The target is a DUF86 domain-containing protein from Oceanospirillales, and the sequence used here may represent a single domain of it. The binding site is a helical surface on which acidic and basic side chains lie among histidines and exposed aliphatic and aromatic groups.

Target sequence: MTSTTILEATEKLDQFIHVLDDLYWESSQMEHKDILHNLARNLTDELIELHKVSIQDGHFKYEPISEQLRTISPQLAWLGDNLSMVARRTRTFSDAQPMVREIQMLIN

The starting design is a helical minibinder of 71 residues: SEEAAAELTERIIKKLAALLAELRRYRAAGDGEGAAKTRMRIDRQREILERLFPVPNVREILREVKAEADQ

Predicted starting complex, target first:
Amino acid sequence: MTSTTILEATEKLDQFIHVLDDLYWESSQMEHKDILHNLARNLTDELIELHKVSIQDGHFKYEPISEQLRTISPQLAWLGDNLSMVARRTRTFSDAQPMVREIQMLIN
Amino acid sequence: SEEAAAELTERIIKKLAALLAELRRYRAAGDGEGAAKTRMRIDRQREILERLFPVPNVREILREVKAEADQ
């Protein structure tokens, strides 16, 4: 397995944030919406930092920038364990399931 | 570099223009759910744009997004 570049990480984060927004739209429980919102907010903050860096250094190895990313690992784990309850559409579940794992590996 | 910054700007313009065109298609088809989800994606991308660039640059970029989507 090769390391992920900053450009690749940027694309993965962007794709996952879109899926988080779809999950937010589909979820009916405020507790689930709060978790999805927090995940999306923290990952968007990281994406913005990556856009700033990728202007010059996009082909270098990705390393997490934001300190706050360490705080969302439990919520990502929760989402992975509970995705069937959160995703009401089969397509959204199928899109999200591999991405949760991928993002967990990316930010750890 | 100036070249890398222009490439990022162009990617953002194309992405937003594609989303705006998609929104227009959902609205024309009467697909309210598709339109609402696409609006959320547009709002997210605008937030990112507004946090990356100064206000005058954001206005110019959004002007180019509309021009691109209208083609």

All structures and effects on binding described here come from computation, and none has been measured. Each variant carries one edit to the binder and is compared with the reference, meaning the best design up to that point.

The first variant changes lysine 15 to arginine in helix 1, where the lysine forms a salt bridge with target Asp14. The edit is predicted to be neutral and is not kept. Arg15 makes the same bridge, which suggests that either cation can serve in this setting. Elsewhere, binder Ala5 gains contact with target Ile55, binder Arg41 hydrogen-bonds to target His18, and binder Lys37 switches from target Glu26 to Asp22, all without net effect.

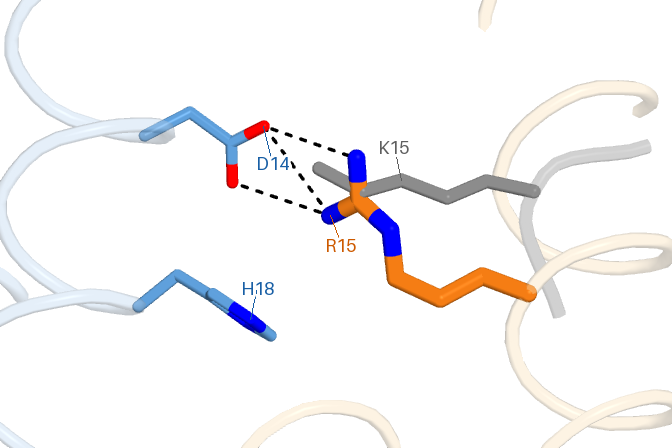
Lysine 15 to arginine, with the old side chain in gray, the new one in orange, and target Asp14 and His18 in blue. The close-ups each come from a single predicted structure, whose polar contacts are dashed; a bond that most other predictions lack is treated as absent in the text.

Leucine 52 to lysine alters a helix 2 residue that rests against target His51. This variant scores far below the reference and is discarded. It cannot be placed on the target with confidence, so its contacts are unknown. One plausible explanation is that a charged group is poorly accommodated where a nonpolar side chain was packed.

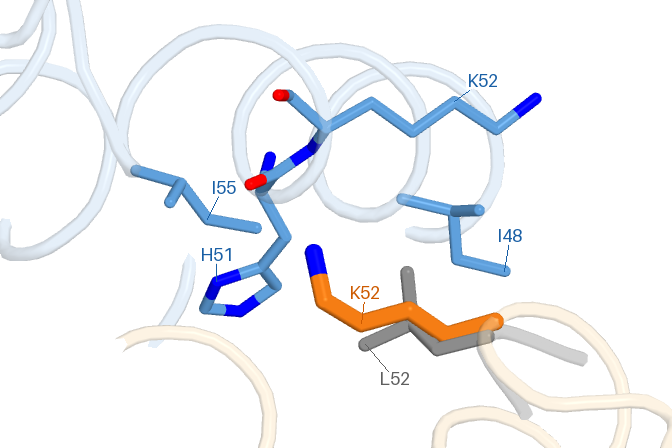
Leucine 52 to lysine, shown with target Ile48, His51, Lys52 and Ile55.

Threonine 9 to alanine affects a helix 1 position that has no persistent contact with the target. The edit is predicted to boost binding greatly, and the variant becomes the reference. Ala9 also stays clear of the target, but binder Ala5 now meets target Ile55 and binder Arg41 hydrogen-bonds to target His18. The same contacts appeared in the neutral first variant, so they do not explain the gain by themselves. Alanine favors a helix more than β-branched threonine does, and may help helix 1 settle into position.

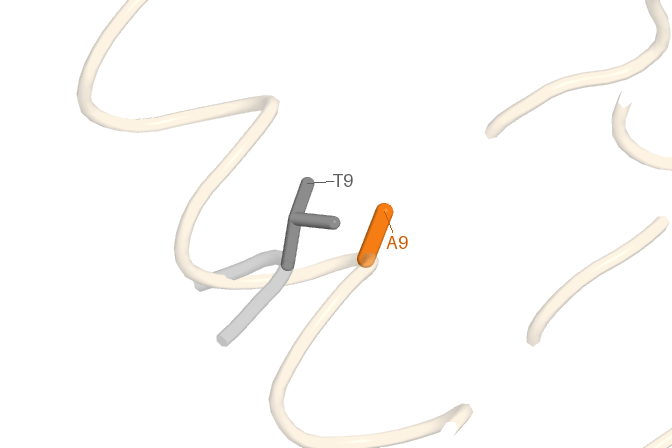
Threonine 9 to alanine, with no target residue near enough to be drawn.

In helix 2, arginine 51 to asparagine replaces a side chain that pairs with target Asp45 and lies against target Ile48. The variant ranks about level with the reference, which is retained. Asn51 keeps the Ile48 contact but gives up the salt bridge. Among other shifts, binder Arg41 gains a bridge to target Asp21, while binder Glu33 loses its bridge to target Arg89. The Asp45 pairing may contribute little, or the rearrangement may offset its loss.

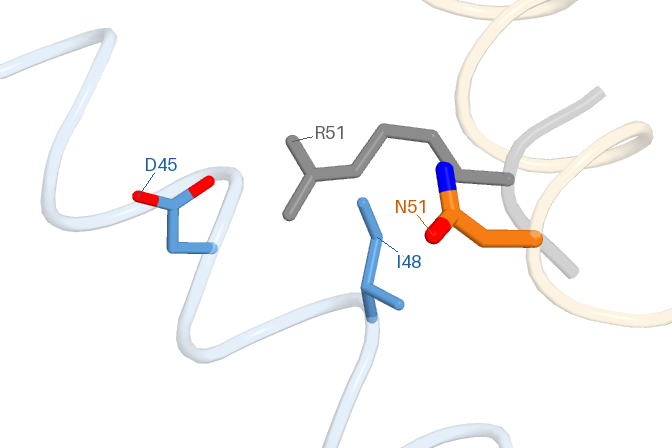
Arginine 51 to asparagine, beside target Asp45 and Ile48.

Leucine 52 to glutamate edits a residue that, in the current reference, touches target Ile48 as well as His51. The edit is predicted to be strongly deleterious and is dropped. Glu52 still reaches Ile48 and forms a salt bridge with target Lys52, but it leaves His51, and binder Ala4, Ala5 and Leu8 all lose contact with target Ile55. The new ion pair apparently cannot make up for the lost packing. Since lysine also fares badly here, the position probably needs nonpolar character more than a charge of either sign.

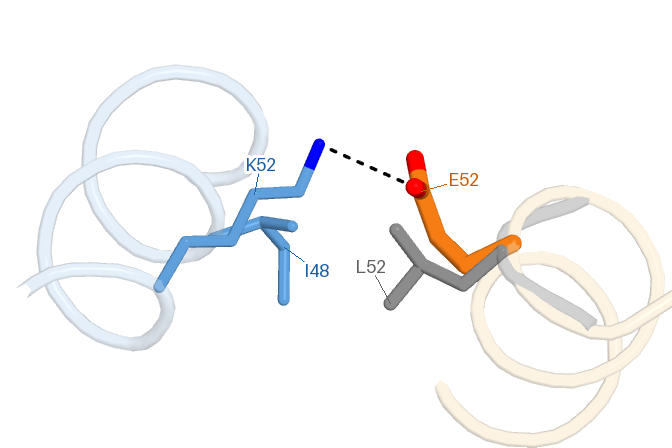
Leucine 52 to glutamate, with the earlier binder superimposed on the new pose and target Ile48 and Lys52 shown.

Near the beginning of helix 1, alanine 4 to lysine lengthens a side chain that touches target Ile55. The variant scores above the reference and replaces it, so Lys4 is carried forward with Ala9. Lys4 contacts the same isoleucine and acquires no new partner. Its methylene groups may cover Ile55 more fully than a methyl group can while leaving the amine in solvent, although the contacts alone do not establish this.

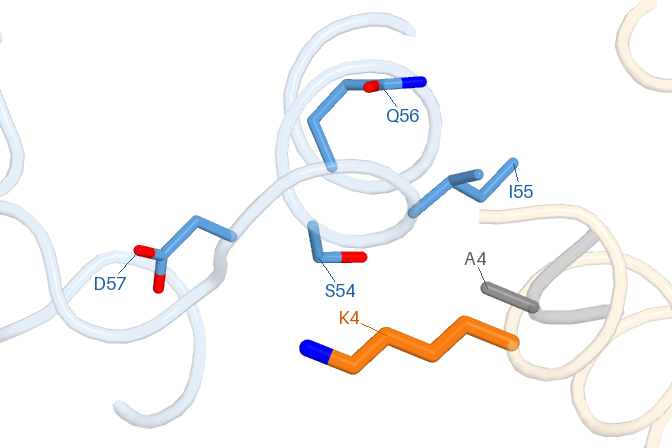
Alanine 4 to lysine, with target Ser54, Ile55, Gln56 and Asp57.

Arginine 27 to lysine lies farther along helix 1, where the arginine has no lasting interaction with the target. Predicted binding is essentially unchanged, and Arg27 stays. The lysine likewise finds no partner, consistent with a conservative exchange outside the interface.

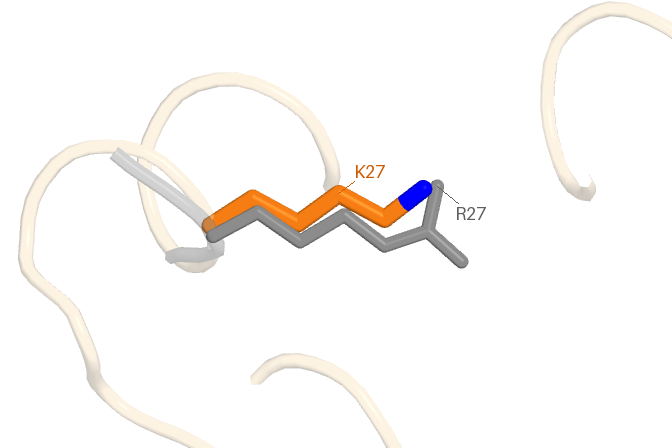
Arginine 27 to lysine, with no target residue within drawing range.

Glutamate 60 to alanine removes a charge from helix 3, at a residue that does not steadily engage the target. The variant scores about the same as the reference and is not adopted. Ala60 makes no stable target contact either. Compared with position 9, this suggests that the value of an alanine away from the interface depends on where it sits and what it replaces.

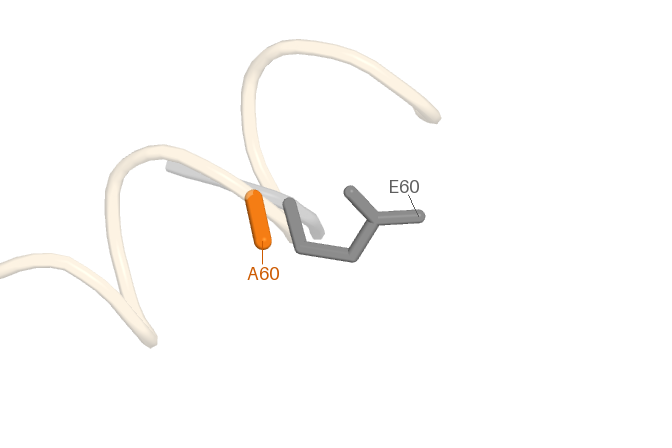
Glutamate 60 to alanine, too distant from the target for any of its residues to appear.

Lysine 15 to arginine is now made in the background containing Lys4 and Ala9, where Lys15 still pairs with target Asp14. Here the edit is predicted to be beneficial, and Arg15 enters the reference. The bridge to Asp14 persists, and binder Arg44 adds packing against target Thr44. A guanidinium group can meet a carboxylate with favorable hydrogen-bond geometry, but the same edit was neutral in the starting design. Any advantage therefore seems to depend on the surrounding sequence, or may partly reflect variation between predictions.

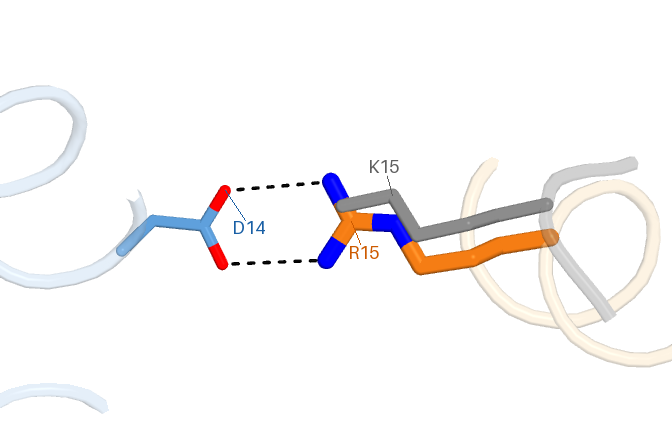
Lysine 15 to arginine, shown with target Asp14.

Arginine 44 to asparagine changes a helix 2 residue that lies across target Ile17 and Thr44, hydrogen-bonds to that threonine and forms a salt bridge with target Asp21. The variant ranks far worse and is rejected. Asn44 only grazes these residues. The likely reason is reach, since arginine offers a long stem for packing and a charged tip for polar bonds, and the short neutral amide cannot stand in for that combination.

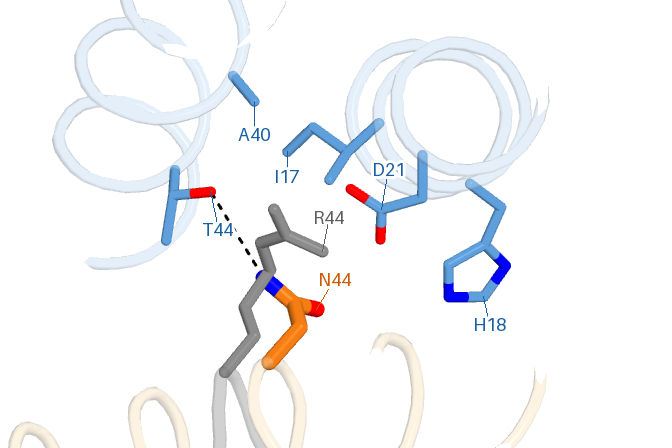
Arginine 44 to asparagine, among target Ile17, His18, Asp21, Ala40 and Thr44.

At the binder's N terminus, serine 1 to glutamate replaces a residue whose main chain hydrogen-bonds to that of target Ile55. The edit is predicted to diminish binding, so Ser1 remains. Glu1 makes only marginal contact with target Ile55 and Gln56, and the backbone bond is gone. Binder Phe53 also leaves Ile55 and binder Arg44 loses its packing with target Thr44, though binder Leu52 gains contact with target Ile48. A larger, charged residue may keep the terminus from lying close to the target.

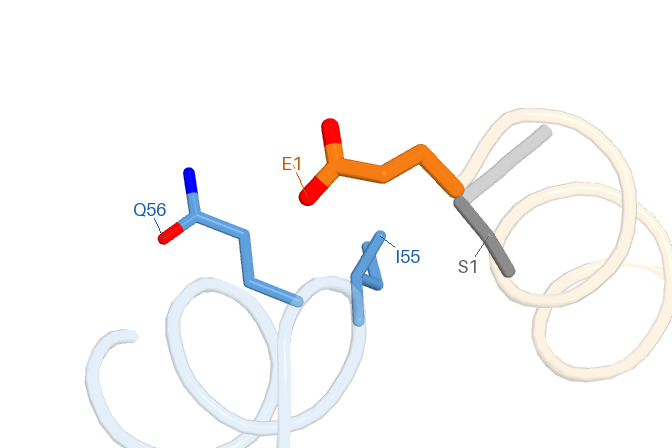
Serine 1 to glutamate, next to target Ile55 and Gln56.

Glutamate 47 to aspartate shortens a helix 2 side chain that forms a salt bridge with target Arg41 but also sits near the like charge of target Asp45. The predicted effect is neutral, and the reference stands. Asp47 has no consistent contact with the target. Attraction and repulsion may be lost together and roughly cancel, or both may be weak.

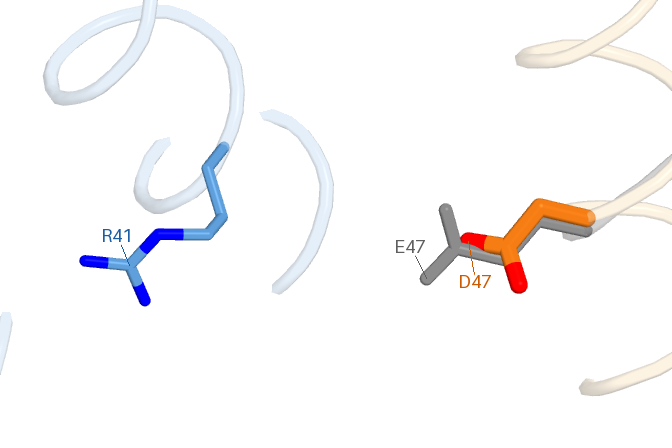
Glutamate 47 to aspartate, shown with target Arg41.

Glutamate 47 to tryptophan puts a large aromatic group in place of the same acid, between target Arg41 and Asp45. This variant scores below the reference and is set aside. Trp47 merely brushes target Thr44, Asp45 and Ile48, while binder Arg51 loses its bridge to Asp45 and binder Phe53 parts from target Ile55. Because aspartate gave up the Arg41 pairing at no evident cost, the penalty more probably comes from bulk that disturbs other contacts and adds little packing of its own.

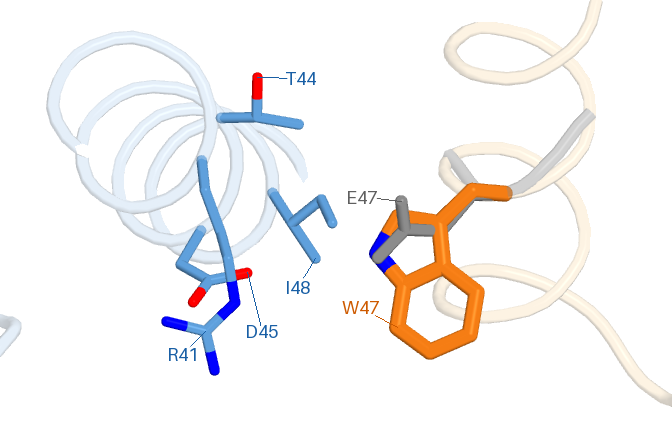
Glutamate 47 to tryptophan, with target Arg41, Thr44, Asp45 and Ile48.

In helix 1, leucine 8 to isoleucine reshapes a side chain nestled against target His51 and Ile55. The variant ranks alongside the reference, and Leu8 is kept. Ile8 preserves both contacts, suggesting that this patch tolerates different branching in an aliphatic group of the same size.

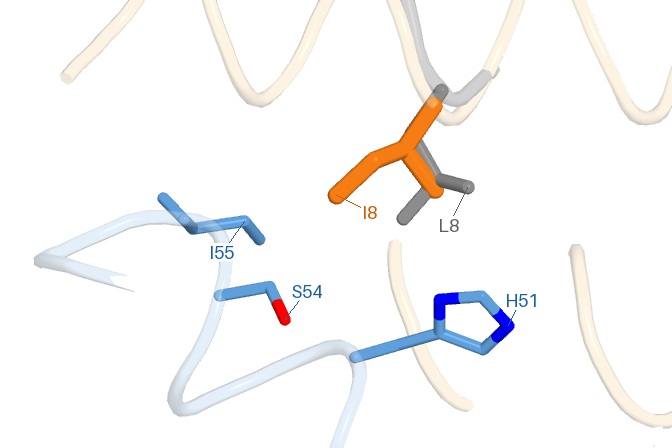
Leucine 8 to isoleucine, beside target His51, Ser54 and Ile55.

Leucine 8 to asparagine exchanges that same partner of target His51 and Ile55 for a polar residue of similar shape. The edit is predicted to diminish binding sharply and is not carried forward. Asn8 touches His51 and hydrogen-bonds to both its side chain and its backbone, but no longer contacts Ile55. Binder Ser1 and Ala5 also detach from that isoleucine, and new contacts such as binder Lys4 with target Ser54 do not compensate. Hydrogen bonds, which must compete with water, appear to be a poor trade for hydrophobic cover here.

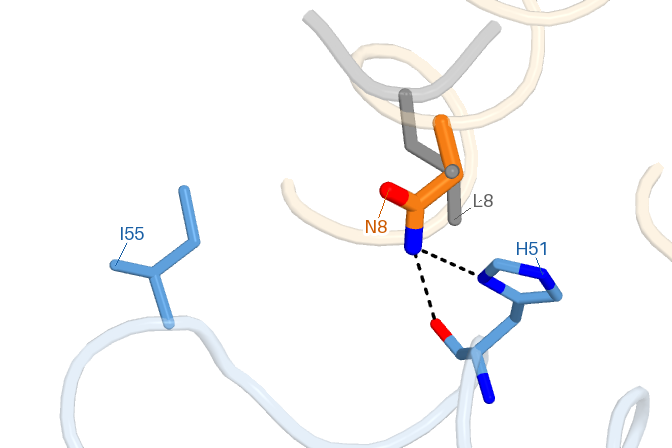
Leucine 8 to asparagine, shown with target His51 and Ile55.

Lysine 37 to valine alters a helix 2 residue that pairs with target Asp22 and leans on target Trp25. The variant scores on a par with the reference, which keeps Lys37. Val37 maintains the Trp25 contact without the salt bridge, and binder Glu33 gains a bridge to target Arg89. Nonpolar contact with the indole may be the main role of this position, although the new ion pair could also mask a loss.

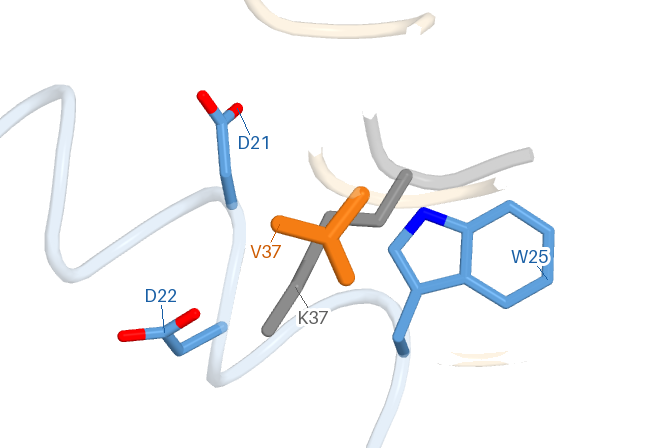
Lysine 37 to valine, with target Asp21, Asp22 and Trp25.

The best design overall combines threonine 9 to alanine, alanine 4 to lysine and lysine 15 to arginine. It ranks far better than the starting design, and its interface is predicted with confidence.

Final sequence: SEEKAAELAERIIKRLAALLAELRRYRAAGDGEGAAKTRMRIDRQREILERLFPVPNVREILREVKAEADQ

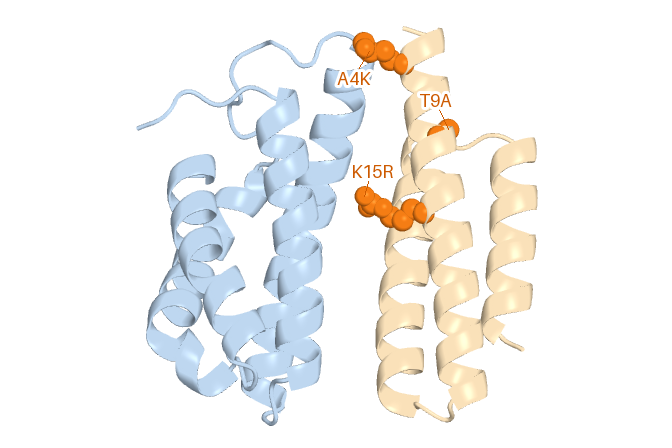
The whole final complex, with the target in pale blue, the binder in pale orange and the side chains that differ from the start as orange spheres.

The predictions favor a binder that covers target Ile48, His51 and Ile55 with nonpolar groups. This calls for leucine or isoleucine at binder position 8 and leucine at 52, supported in the model by binder Ala5, Ile48 and Phe53. Lysine is preferred to alanine at position 4, and serine to glutamate at position 1. On the acidic part of the site, the predictions favor long cationic side chains, notably binder Arg44 reaching target Ile17, Asp21 and Thr44, with arginine at position 15 matching or outranking lysine opposite target Asp14. Binder Ala36, Met40 and Arg41 also line the modelled interface along target His18 to Trp25, but were not varied. Away from the contacts, alanine is strongly preferred to threonine at binder position 9.

The salt bridges of binder positions 37, 47 and 51 can each be given up with little predicted change. The edits to avoid are a charge at 52, a short polar amide at 8 or 44, and a bulky ring at 47. In these predictions, a new hydrogen bond or ion pair does not repay the loss of packing around target Ile55.